# Tuning an antibody against a Brachypodium protein

The target is a reverse transcriptase zinc-binding domain-containing protein from the grass Brachypodium distachyon, possibly just one domain of it.

Target sequence: MVVGNGSSTLFWEDRWMDGRAISKLAPALYQLISKRTCKSRNVNEALADQRWIRDIRGALGPVALWQYIQIRNLVRDVLLTDAADVLQIWI

Starting antibody Fv: VH: QVQLVQSGAEVKKPGASVKVSCKASGYTADYTFYHWVRQAPGQGLEWMGTINLGGSYTNYAQKFQGRVSMTRDTSTSTVYMELSSLRYEDTAVYYCARQDIGIDYSDPDDDPFGLEYWGQGTLVTVSS VL: QSVLTQPASVSGSPGQSITISCTGTSSDIGGYDAVSWYQQHPGKAPKLMIYEVNKRPSGVSSRFSGSKSGNTASLTISGLQAEDEADYYCFSLTSNDNYVFGGGTKLTVL

Modelled complex:
């Protein structure tokens, strides 16, 4: 997915970070996110007031903590537009 | 300014237990991790375990599993490490150290993945 | 048993640069940009000098720098001074959800 407004792109499971899903970049952290949130939290909601951080449920072990820092650094500068999200297909 | 003040030195007999306290003063971050690290005389630093904010997660080094217990009293900003079944080789200085992890993106450079704050150390001597 | 290997000692003359190595595996140093370095003077608590491979906390001299290549992290001290004489430890997380220190390196300034 190429993110525009982030309303049709799932934060954790869609491949919106340079063709990678956050669930694949941060698998230990992803295990601390409820399945309902993974299937419903879009990029727009997740970035608003840093909602994605408050979705983390449970203790951060060292590996999950490292992954949290990596994701925080990747998403802190993401800017959303008014454009619709676009699915990018690789051949 | 964060300061960590530990309880005083202790002399214990083999087989006893010791409980060391570490009281934090100053600012408390949203995600605060306390580590316990010991140093036997003339030896290097040895990581013992970690307790997170709220005390719901503990992570102990395998060597100490079953003998160490780490707890936290958030109302007094104090963490505790208890080591049981003491042996002579447990004679060491015991340090608490604190790692602050901010969840606020406005200042990510103040969230080091390292042990920034250290207590003064507590000497525990195991002697008969 | 330590999984991070440091030389037992290193030495240098005032004004020179020295480097202390910390070698682990792909499960610790090689797998995470999270290594930190601590300076310890006799009778004192350790002090954080470098975190996340190459970042300096506020108040740490720019003479201290860190780097990593493969499974080896390095601490470099330039413009060596007498007060740099201390023990130095590396520290890393591991893929087994643990932490580990290096064995320590005594730095002597000649």
């Amino acid at each position: 997915m190429v993110v525009g407004n982030g309303s049709s792109t799932l934060f954790w499971e869609d491949r919106w970070m340079d063709g990678r899903a956050i669930s694949k970049l941060a698998p230990a952290l992803y295990q601390l996110i409820s399945k309902r949130t993974c299937k419903s939290r879009n990029v727009n909601e997740a970035l608003a007031d840093q909602r994605w951080i408050r979705d983390i449920r449970g203790a951060l072990g060292p590996v999950a903590l490292w992954q949290y820092i990596q994701i925080r650094n990747l998403v802190r500068d993401v800017l959303l537009t008014d454009a619709a999200d676009v699915l990018q297909i690789w051949i | 300014q964060v300061q960590l003040v530990q309880s005083g030195a202790e002399v214990k007999k083999p087989g006893a237990s010791v409980k060391v306290s570490c009281k934090a003063s100053g600012y408390t971050a949203d995600y605060t991790f306390y580590h316990w690290v010991r140093q036997a005389p003339g030896q290097g630093l040895e990581w013992m375990g970690t307790i997170n904010l709220g005390g719901s997660y503990t992570n102990y080094a395998q060597k100490f599993q079953g003998r160490v217990s780490m707890t936290r009293d958030t109302s007094t900003s104090t963490v505790y490490m208890e080591l049981s079944s003491l042996r002579y080789e447990d004679t060491a200085v015991y340090y608490c150290a604190r790692q602050d992890i901010g969840i606020d993106y406005s200042d990510p450079d103040d969230d080091p993945f390292g042990l920034e704050y250290w207590g003064q150390g507590t000497l525990v001597t195991v002697s008969s | 048993q330590s999984v991070l290997t440091q030389p037992a000692s290193v030495s240098g003359s005032p004004g020179q640069s020295i480097t202390i190595s910390c070698t682990g595996t792909s499960s610790d140093i090689g797998g995470y940009d999270a290594v930190s370095w601590y300076q310890q003077h006799p009778g004192k608590a350790p002090k954080l000098m470098i975190y996340e491979v190459n970042k300096r906390p506020s108040g740490v001299s720019s003479r201290f720098s860190g780097s990593k290549s493969g499974n080896t992290a390095s601490l470099t001290i330039s413009g060596l001074q007498a007060e740099d004489e201390a023990d130095y430890y590396c520290f890393s997380l591991t893929s087994n959800d643990n932490y580990v220190f290096g064995g320590g390196t005594k730095l002597t300034v000649l």

The site is largely helical, spanning target Pro62 to Arg76 along with Ile53 and Arg54, and is bordered by loop residues Asp49, Gln50 and Ala59 to Gly61. Numbering runs sequentially along each chain, without an antibody scheme.

Every structure and change in binding here is a computed prediction, not a measurement. Each trial mutates the incumbent, the best design so far, and is compared with it.

## 1. Heavy-chain Tyr105Glu + light-chain Ser95Trp

This pair is predicted to be harmful. Tyr105, in CDR-H3, lies against target Gln50, Arg72 and Arg76 and hydrogen-bonds to Trp52, while Ser95 grazes target Val63. The variant has no reliable pose, so either the lost ring or the added bulk could be responsible.

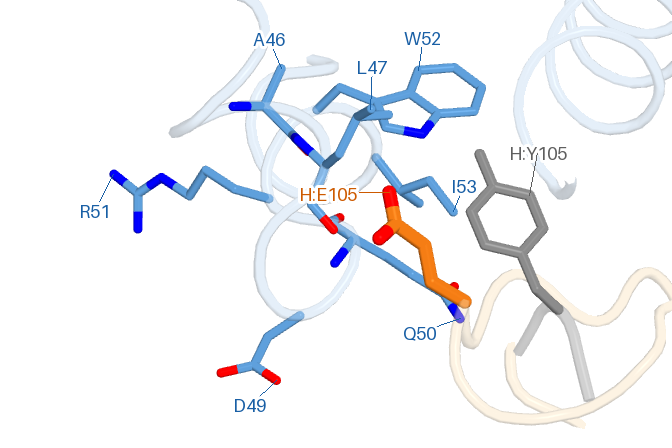
Heavy-chain Tyr105Glu overlaid on the incumbent's pose near Gln50, Trp52 and Ile53, with the old side chain gray, the new orange and target residues blue. Each close-up shows one of several predicted models, with close polar atoms joined by dashes; a bond that most other predictions lack is treated as absent in the text.

## 2. Heavy-chain Tyr31Arg + Ile101Asp

These mutations are also predicted to be harmful. Tyr31 in CDR-H1 rests on target Leu60, and Ile101 in CDR-H3 on target Leu65 and Tyr68. Charges probably suit this greasy patch poorly, though the variant cannot be placed with confidence.

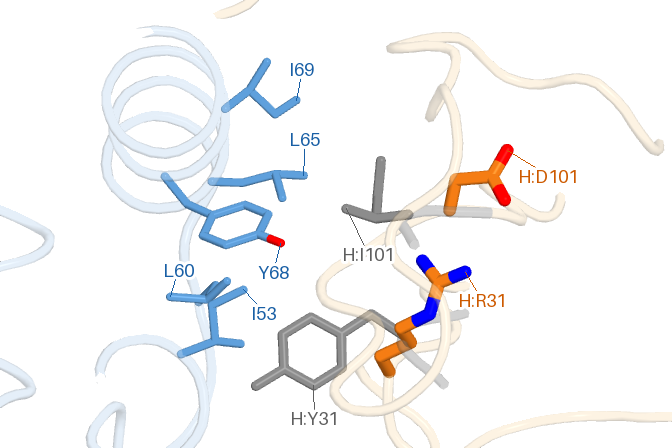
Heavy-chain Tyr31Arg and Ile101Asp near target Leu60, Leu65 and Tyr68.

## 3. Heavy-chain Phe113Met + light-chain Thr94Val

The prediction for this pair is harmful. Phe113 presses on target Leu65, and Thr94 only brushes target Val63. Methionine may be a poor substitute for a rigid ring, but no dependable pose emerges to show it.

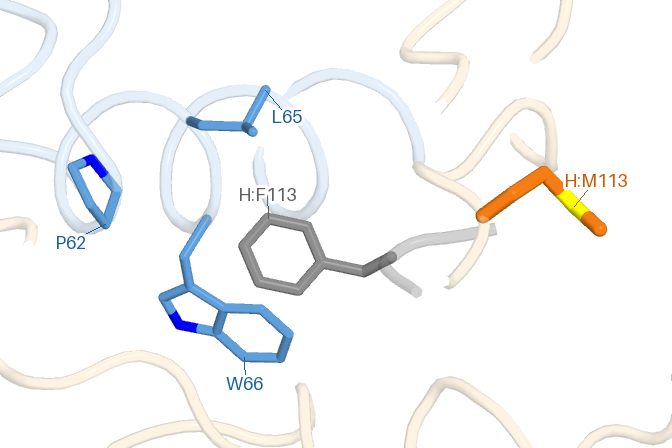
Heavy-chain Phe113Met overlaid on the incumbent's pose beside target Pro62, Leu65 and Trp66.

## 4. Heavy-chain Phe33Tyr + light-chain Leu93Gly

This combination is predicted to be very harmful. Phe33 contacts target Leu60, and Leu93 in CDR-L3 contacts target Trp66. Glycine removes a hydrophobic side chain and loosens the backbone, a plausible cause, although the pose is uncertain and the mutations come together.

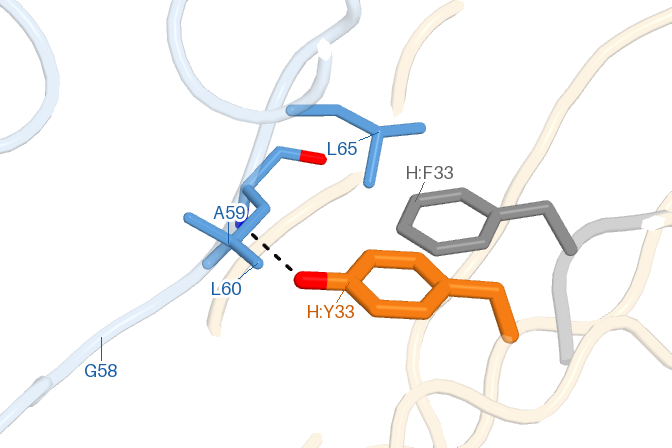
Heavy-chain Phe33Tyr near target Ala59, Leu60 and Leu65.

## 5. Heavy-chain Phe33Asn + Ile101Trp

Together these are predicted to be strongly harmful. Asparagine gives up the ring against target Leu60, while tryptophan may crowd the space by target Leu65 and Tyr68. Without a trustworthy pose, both explanations remain guesses.

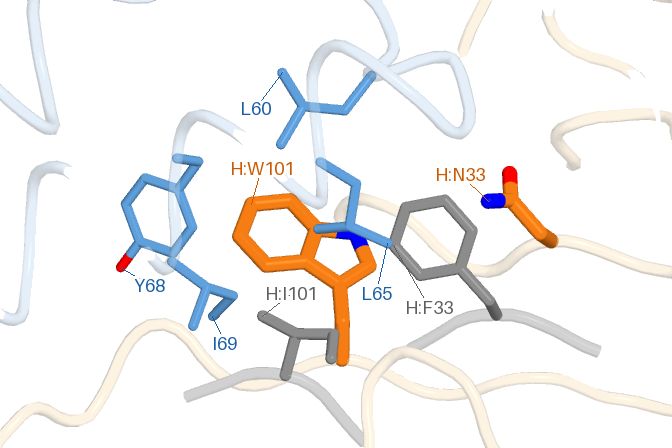
Heavy-chain Phe33Asn and Ile101Trp near target Leu60, Leu65 and Tyr68.

## 6. Heavy-chain Asp104Glu + Tyr105Phe

This pair is predicted to be helpful and becomes the incumbent. Position 104 loses its faint contact with target Gln50, and Phe105 only skims target Arg72 and Arg76, without the hydrogen bond to Trp52. The benefit may come from CDR-H3 resettling: the Ser106 backbone now hydrogen-bonds to target Arg76, Pro108 meets target Asn73, and Phe113 reaches target Ile69.

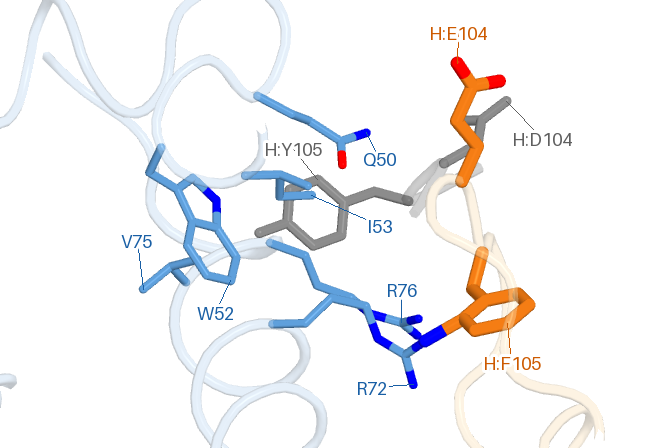
Heavy-chain Asp104Glu and Tyr105Phe near target Gln50, Trp52, Arg72 and Arg76.

## 7. Heavy-chain Tyr31Leu

This single mutation is predicted to be helpful and is carried forward. Where tyrosine rests on target Leu60, leucine lightly touches Leu60 and Leu65, and heavy-chain Pro108 leaves target Asn73. A smaller nonpolar residue may fit better, but the contacts do not explain the gain.

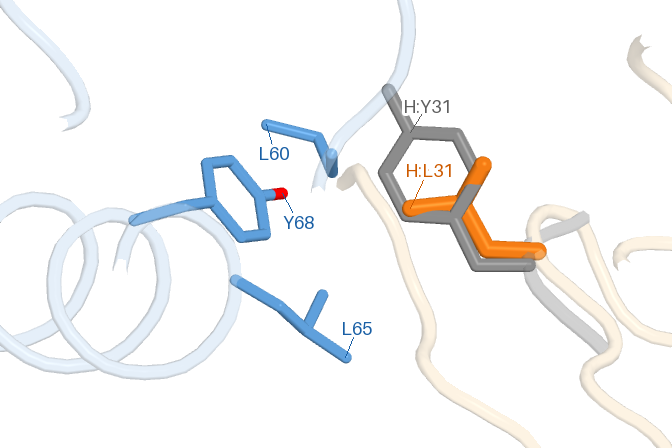
Heavy-chain Tyr31Leu beside target Leu60, Leu65 and Tyr68.

## 8. Heavy-chain Phe105Gln + light-chain Glu52Leu

These mutations are predicted to be harmful. In the incumbent, Phe105 lies against target Gln50, and Glu52 in CDR-L2 against target Trp66. Neither replacement holds a steady contact, so even a greasier residue does not guarantee packing against tryptophan.

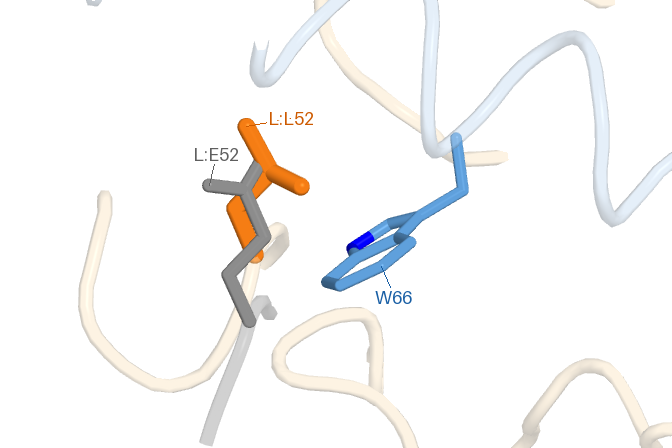
Light-chain Glu52Leu beside target Trp66.

## 9. Heavy-chain Leu31Tyr + Ile103Val

Restoring tyrosine while shortening position 103 is predicted to be harmful. Tyr31 returns to target Leu60. Val103 keeps contact with target Ile53 but loses the backbone hydrogen bond to Tyr68. Since this undoes trial 7, valine need not be the cause.

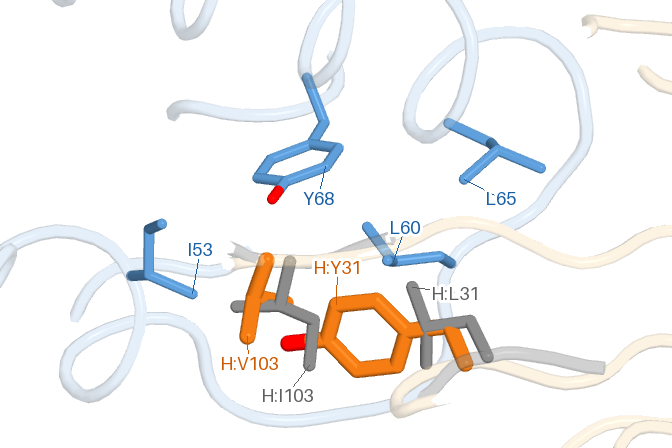
Heavy-chain Leu31Tyr and Ile103Val near target Ile53, Leu60 and Tyr68.

## 10. Light-chain Ala34Tyr + Ser95Arg

The model predicts this pair to be very harmful. Ala34 in CDR-L1 sits against target Trp66, and Ser95 grazes target Val63. Both replacements are much larger, suggesting crowding, though no credible pose confirms it.

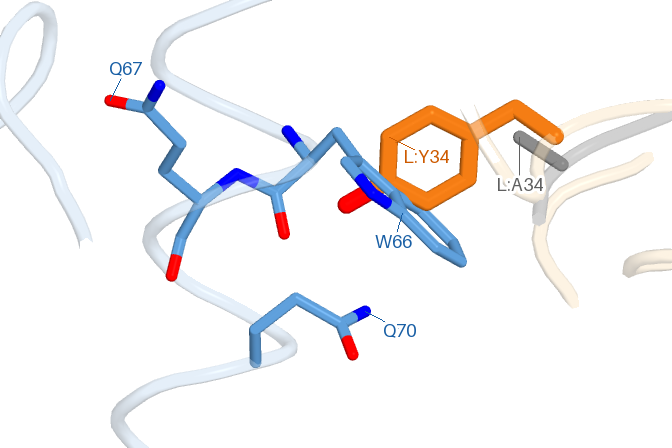
Light-chain Ala34Tyr overlaid on the incumbent's pose near target Trp66, Gln67 and Gln70.

## 11. Heavy-chain Ser106Glu

This mutation is predicted to be harmless, with no clear gain, so the incumbent stays. Serine brushes target Arg72 and Arg76, while glutamate makes no lasting contact. An acid near arginines does not automatically form a salt bridge.

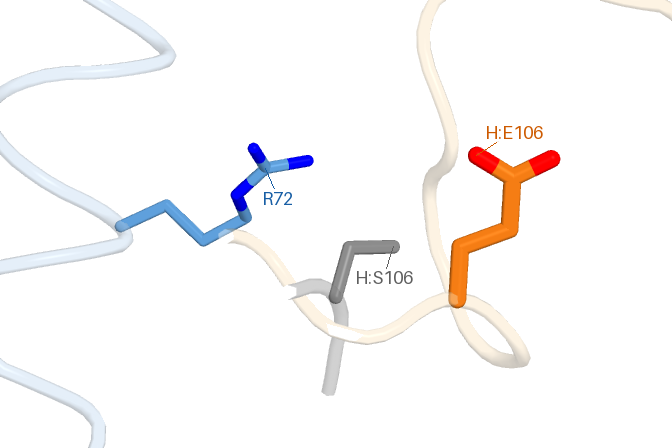
Heavy-chain Ser106Glu near target Arg72.

## 12. Heavy-chain Phe113Tyr + light-chain Thr94Ser

Though conservative, these changes are predicted to be severely harmful. Phe113 nestles among target Leu65, Trp66 and Ile69, where a hydroxyl could be costly to bury. However, the pose is unreliable, and as in trial 3, Thr94 near target Val63 changes too.

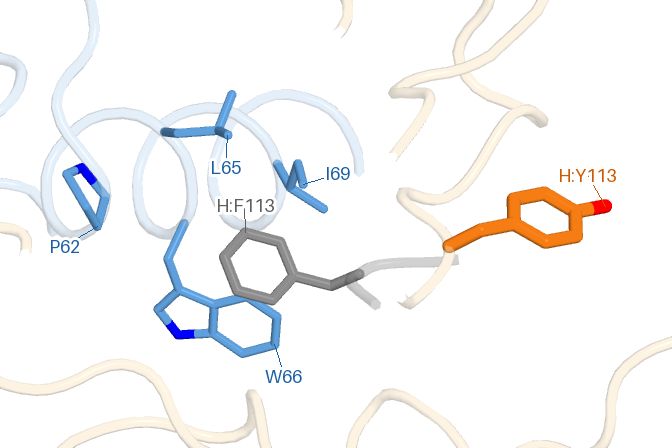
Heavy-chain Phe113Tyr overlaid on the incumbent's pose among target Leu65, Trp66 and Ile69.

## 13. Heavy-chain Phe33Tyr + Ile103Leu

This pair is predicted to be helpful and becomes the incumbent. Tyr33 keeps the ring against target Leu65 and adds a hydrogen bond to the Leu60 backbone, which points toward light-chain Leu93Gly as the problem in trial 4. Leu103 retains target Ile53, adds packing against Tyr68, and shifts its backbone hydrogen bond from Tyr68 to Arg72.

Elsewhere in the heavy chain, Glu104 reaches target Ile53 and Arg54, and Tyr57 reaches target Pro62, while Asp111 loses its salt bridge to target Arg72. Either mutation could supply the gain.

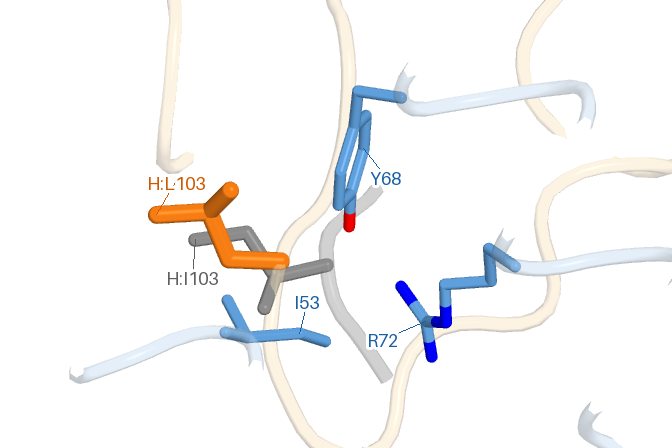
Heavy-chain Ile103Leu among target Ile53, Tyr68 and Arg72.

## 14. Heavy-chain Pro108Asp + light-chain Tyr99Arg

These substitutions are predicted to be very harmful. Asp108 loses proline's contact with target Arg72, and Arg99 only grazes target Pro62, where tyrosine sits snugly. Heavy-chain Glu104 also leaves target Ile53 and Arg54. Losing either proline's rigidity or the aromatic packing could unsettle the fit.

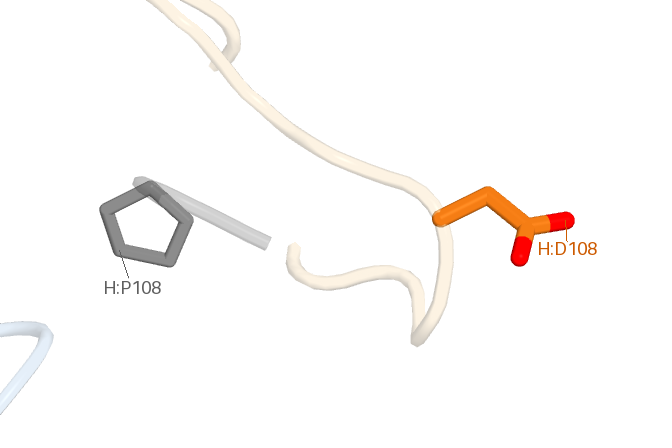
Heavy-chain Pro108Asp with the incumbent overlaid on the new pose and no target residue close enough to draw.

## 15. Heavy-chain Tyr33Asp + Tyr57Trp

A strongly harmful effect is predicted here. Aspartate removes the ring against target Leu65, and tryptophan enlarges the CDR-H2 residue covering target Ala59, Gly61 and Pro62. The pose is undetermined, but as in trial 5, position 33 may need its ring.

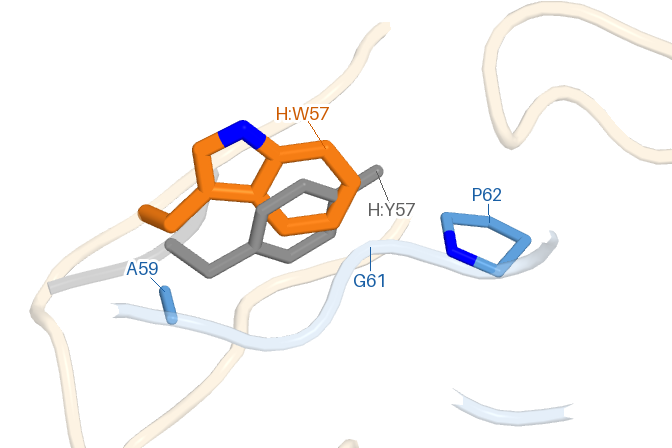
Heavy-chain Tyr57Trp overlaid on the incumbent's pose beside target Ala59, Gly61 and Pro62.

## 16. Heavy-chain Leu31Thr + Tyr33Phe

This pair is predicted to be harmful. Thr31 loses leucine's light touch on target Leu60 and Leu65, and Phe33 keeps Leu65 but cannot hydrogen-bond to the Leu60 backbone. Heavy-chain Leu103 also moves from target Ile53 to Leu60. This supports a useful hydroxyl at position 33 without isolating it.

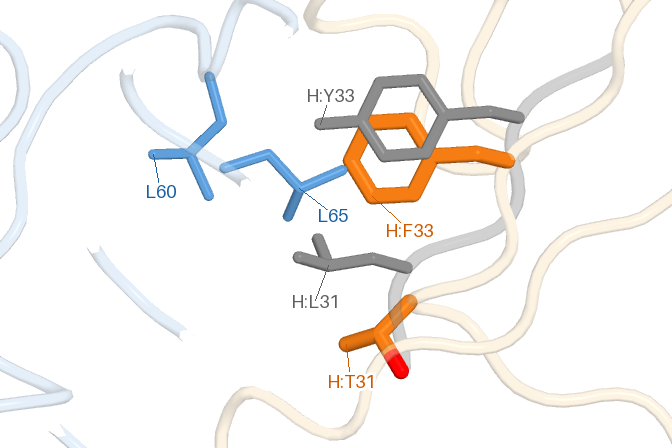
Heavy-chain Leu31Thr and Tyr33Phe beside target Leu60 and Leu65.

## 17. Heavy-chain Leu31Asp + light-chain Leu93Met

The predicted effect is harmful. Met93 keeps leucine's contacts with target Pro62 and Val63 and adds Trp66, but Asp31 makes no steady contact. Heavy-chain Gly102 and Leu103 lose backbone hydrogen bonds to target Tyr68 and Arg72, respectively. A charge beside the target's leucines may be disturbing CDR-H3.

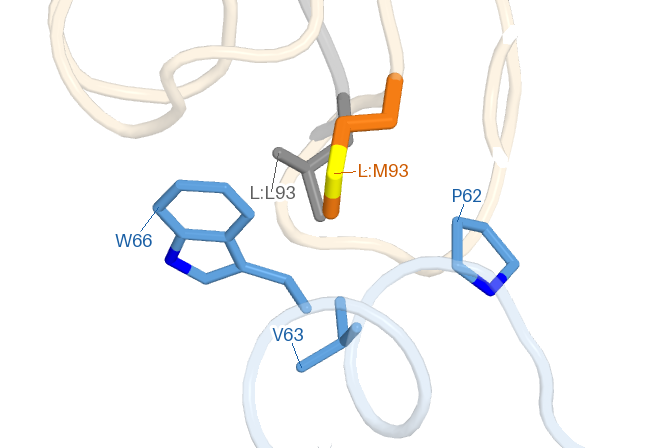
Light-chain Leu93Met near target Pro62, Val63 and Trp66.

## 18. Heavy-chain Leu31Met + Ser56Gly

These mutations are predicted to be harmless but no improvement, and the incumbent stays. Met31 lies more firmly against target Leu60 and reaches Tyr68, while Gly56 drops serine's faint contact with target Ala59. Heavy-chain Asp111 regains its salt bridge to target Arg72 as Tyr57 leaves target Pro62, so gains and losses may cancel.

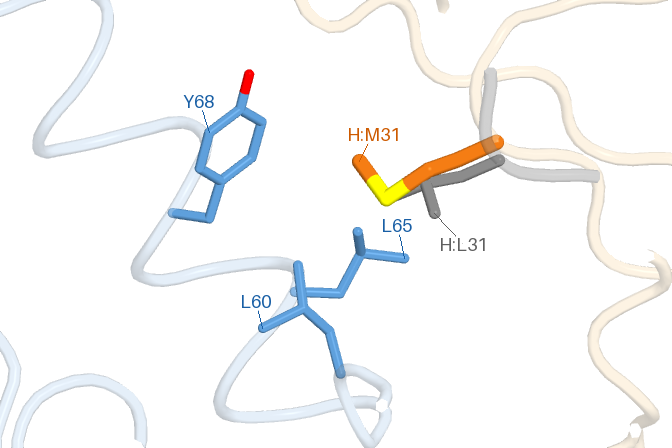
Heavy-chain Leu31Met near target Leu60, Leu65 and Tyr68.

## What this target wants

The best design comes from trial 13 and carries heavy-chain Tyr31Leu + Phe33Tyr + Ile103Leu + Asp104Glu + Tyr105Phe. It is predicted to bind far better than the start, with moderate confidence in the modelled interface.

Final sequence: VH: QVQLVQSGAEVKKPGASVKVSCKASGYTADLTYYHWVRQAPGQGLEWMGTINLGGSYTNYAQKFQGRVSMTRDTSTSTVYMELSSLRYEDTAVYYCARQDIGLEFSDPDDDPFGLEYWGQGTLVTVSS VL: QSVLTQPASVSGSPGQSITISCTGTSSDIGGYDAVSWYQQHPGKAPKLMIYEVNKRPSGVSSRFSGSKSGNTASLTISGLQAEDEADYYCFSLTSNDNYVFGGGTKLTVL

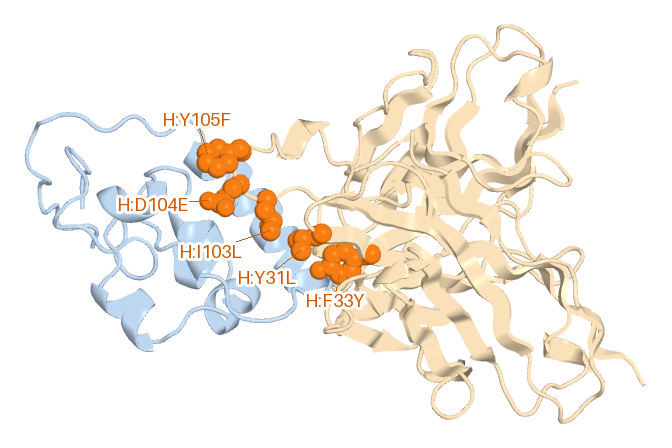
The final complex, with the target pale blue, the antibody pale orange and side chains that differ from the start as orange spheres.

The predictions favor hydrophobic cover for target Ile53, Leu65, Trp66, Tyr68 and Ile69, supplied by heavy-chain Ile101, Leu103 and Phe113. Beside target Leu60, they favor leucine or perhaps methionine at heavy-chain 31, and tyrosine at 33, which also hydrogen-bonds to the target backbone. Heavy-chain Tyr57 and light-chain Leu93, Asp97 and Tyr99 enclose target Pro62, while light-chain Tyr32, Ala34 and Glu52 meet target Trp66.

Acids appear useful where they reach a partner: in the final model, heavy-chain Glu104 pairs with target Arg54, and Asp107 and Asp109 with target Arg76. Backbone hydrogen bonds from CDR-H3 hold target Tyr68 and Arg72.

The predictions discourage charges at heavy-chain 31, 33 and 101, bulk at light-chain 34 and 95, glycine at light-chain 93, and replacing heavy-chain Pro108, Phe113 or light-chain Tyr99. These warnings all come from paired mutations, so each individual position remains a suspect rather than a proven cause.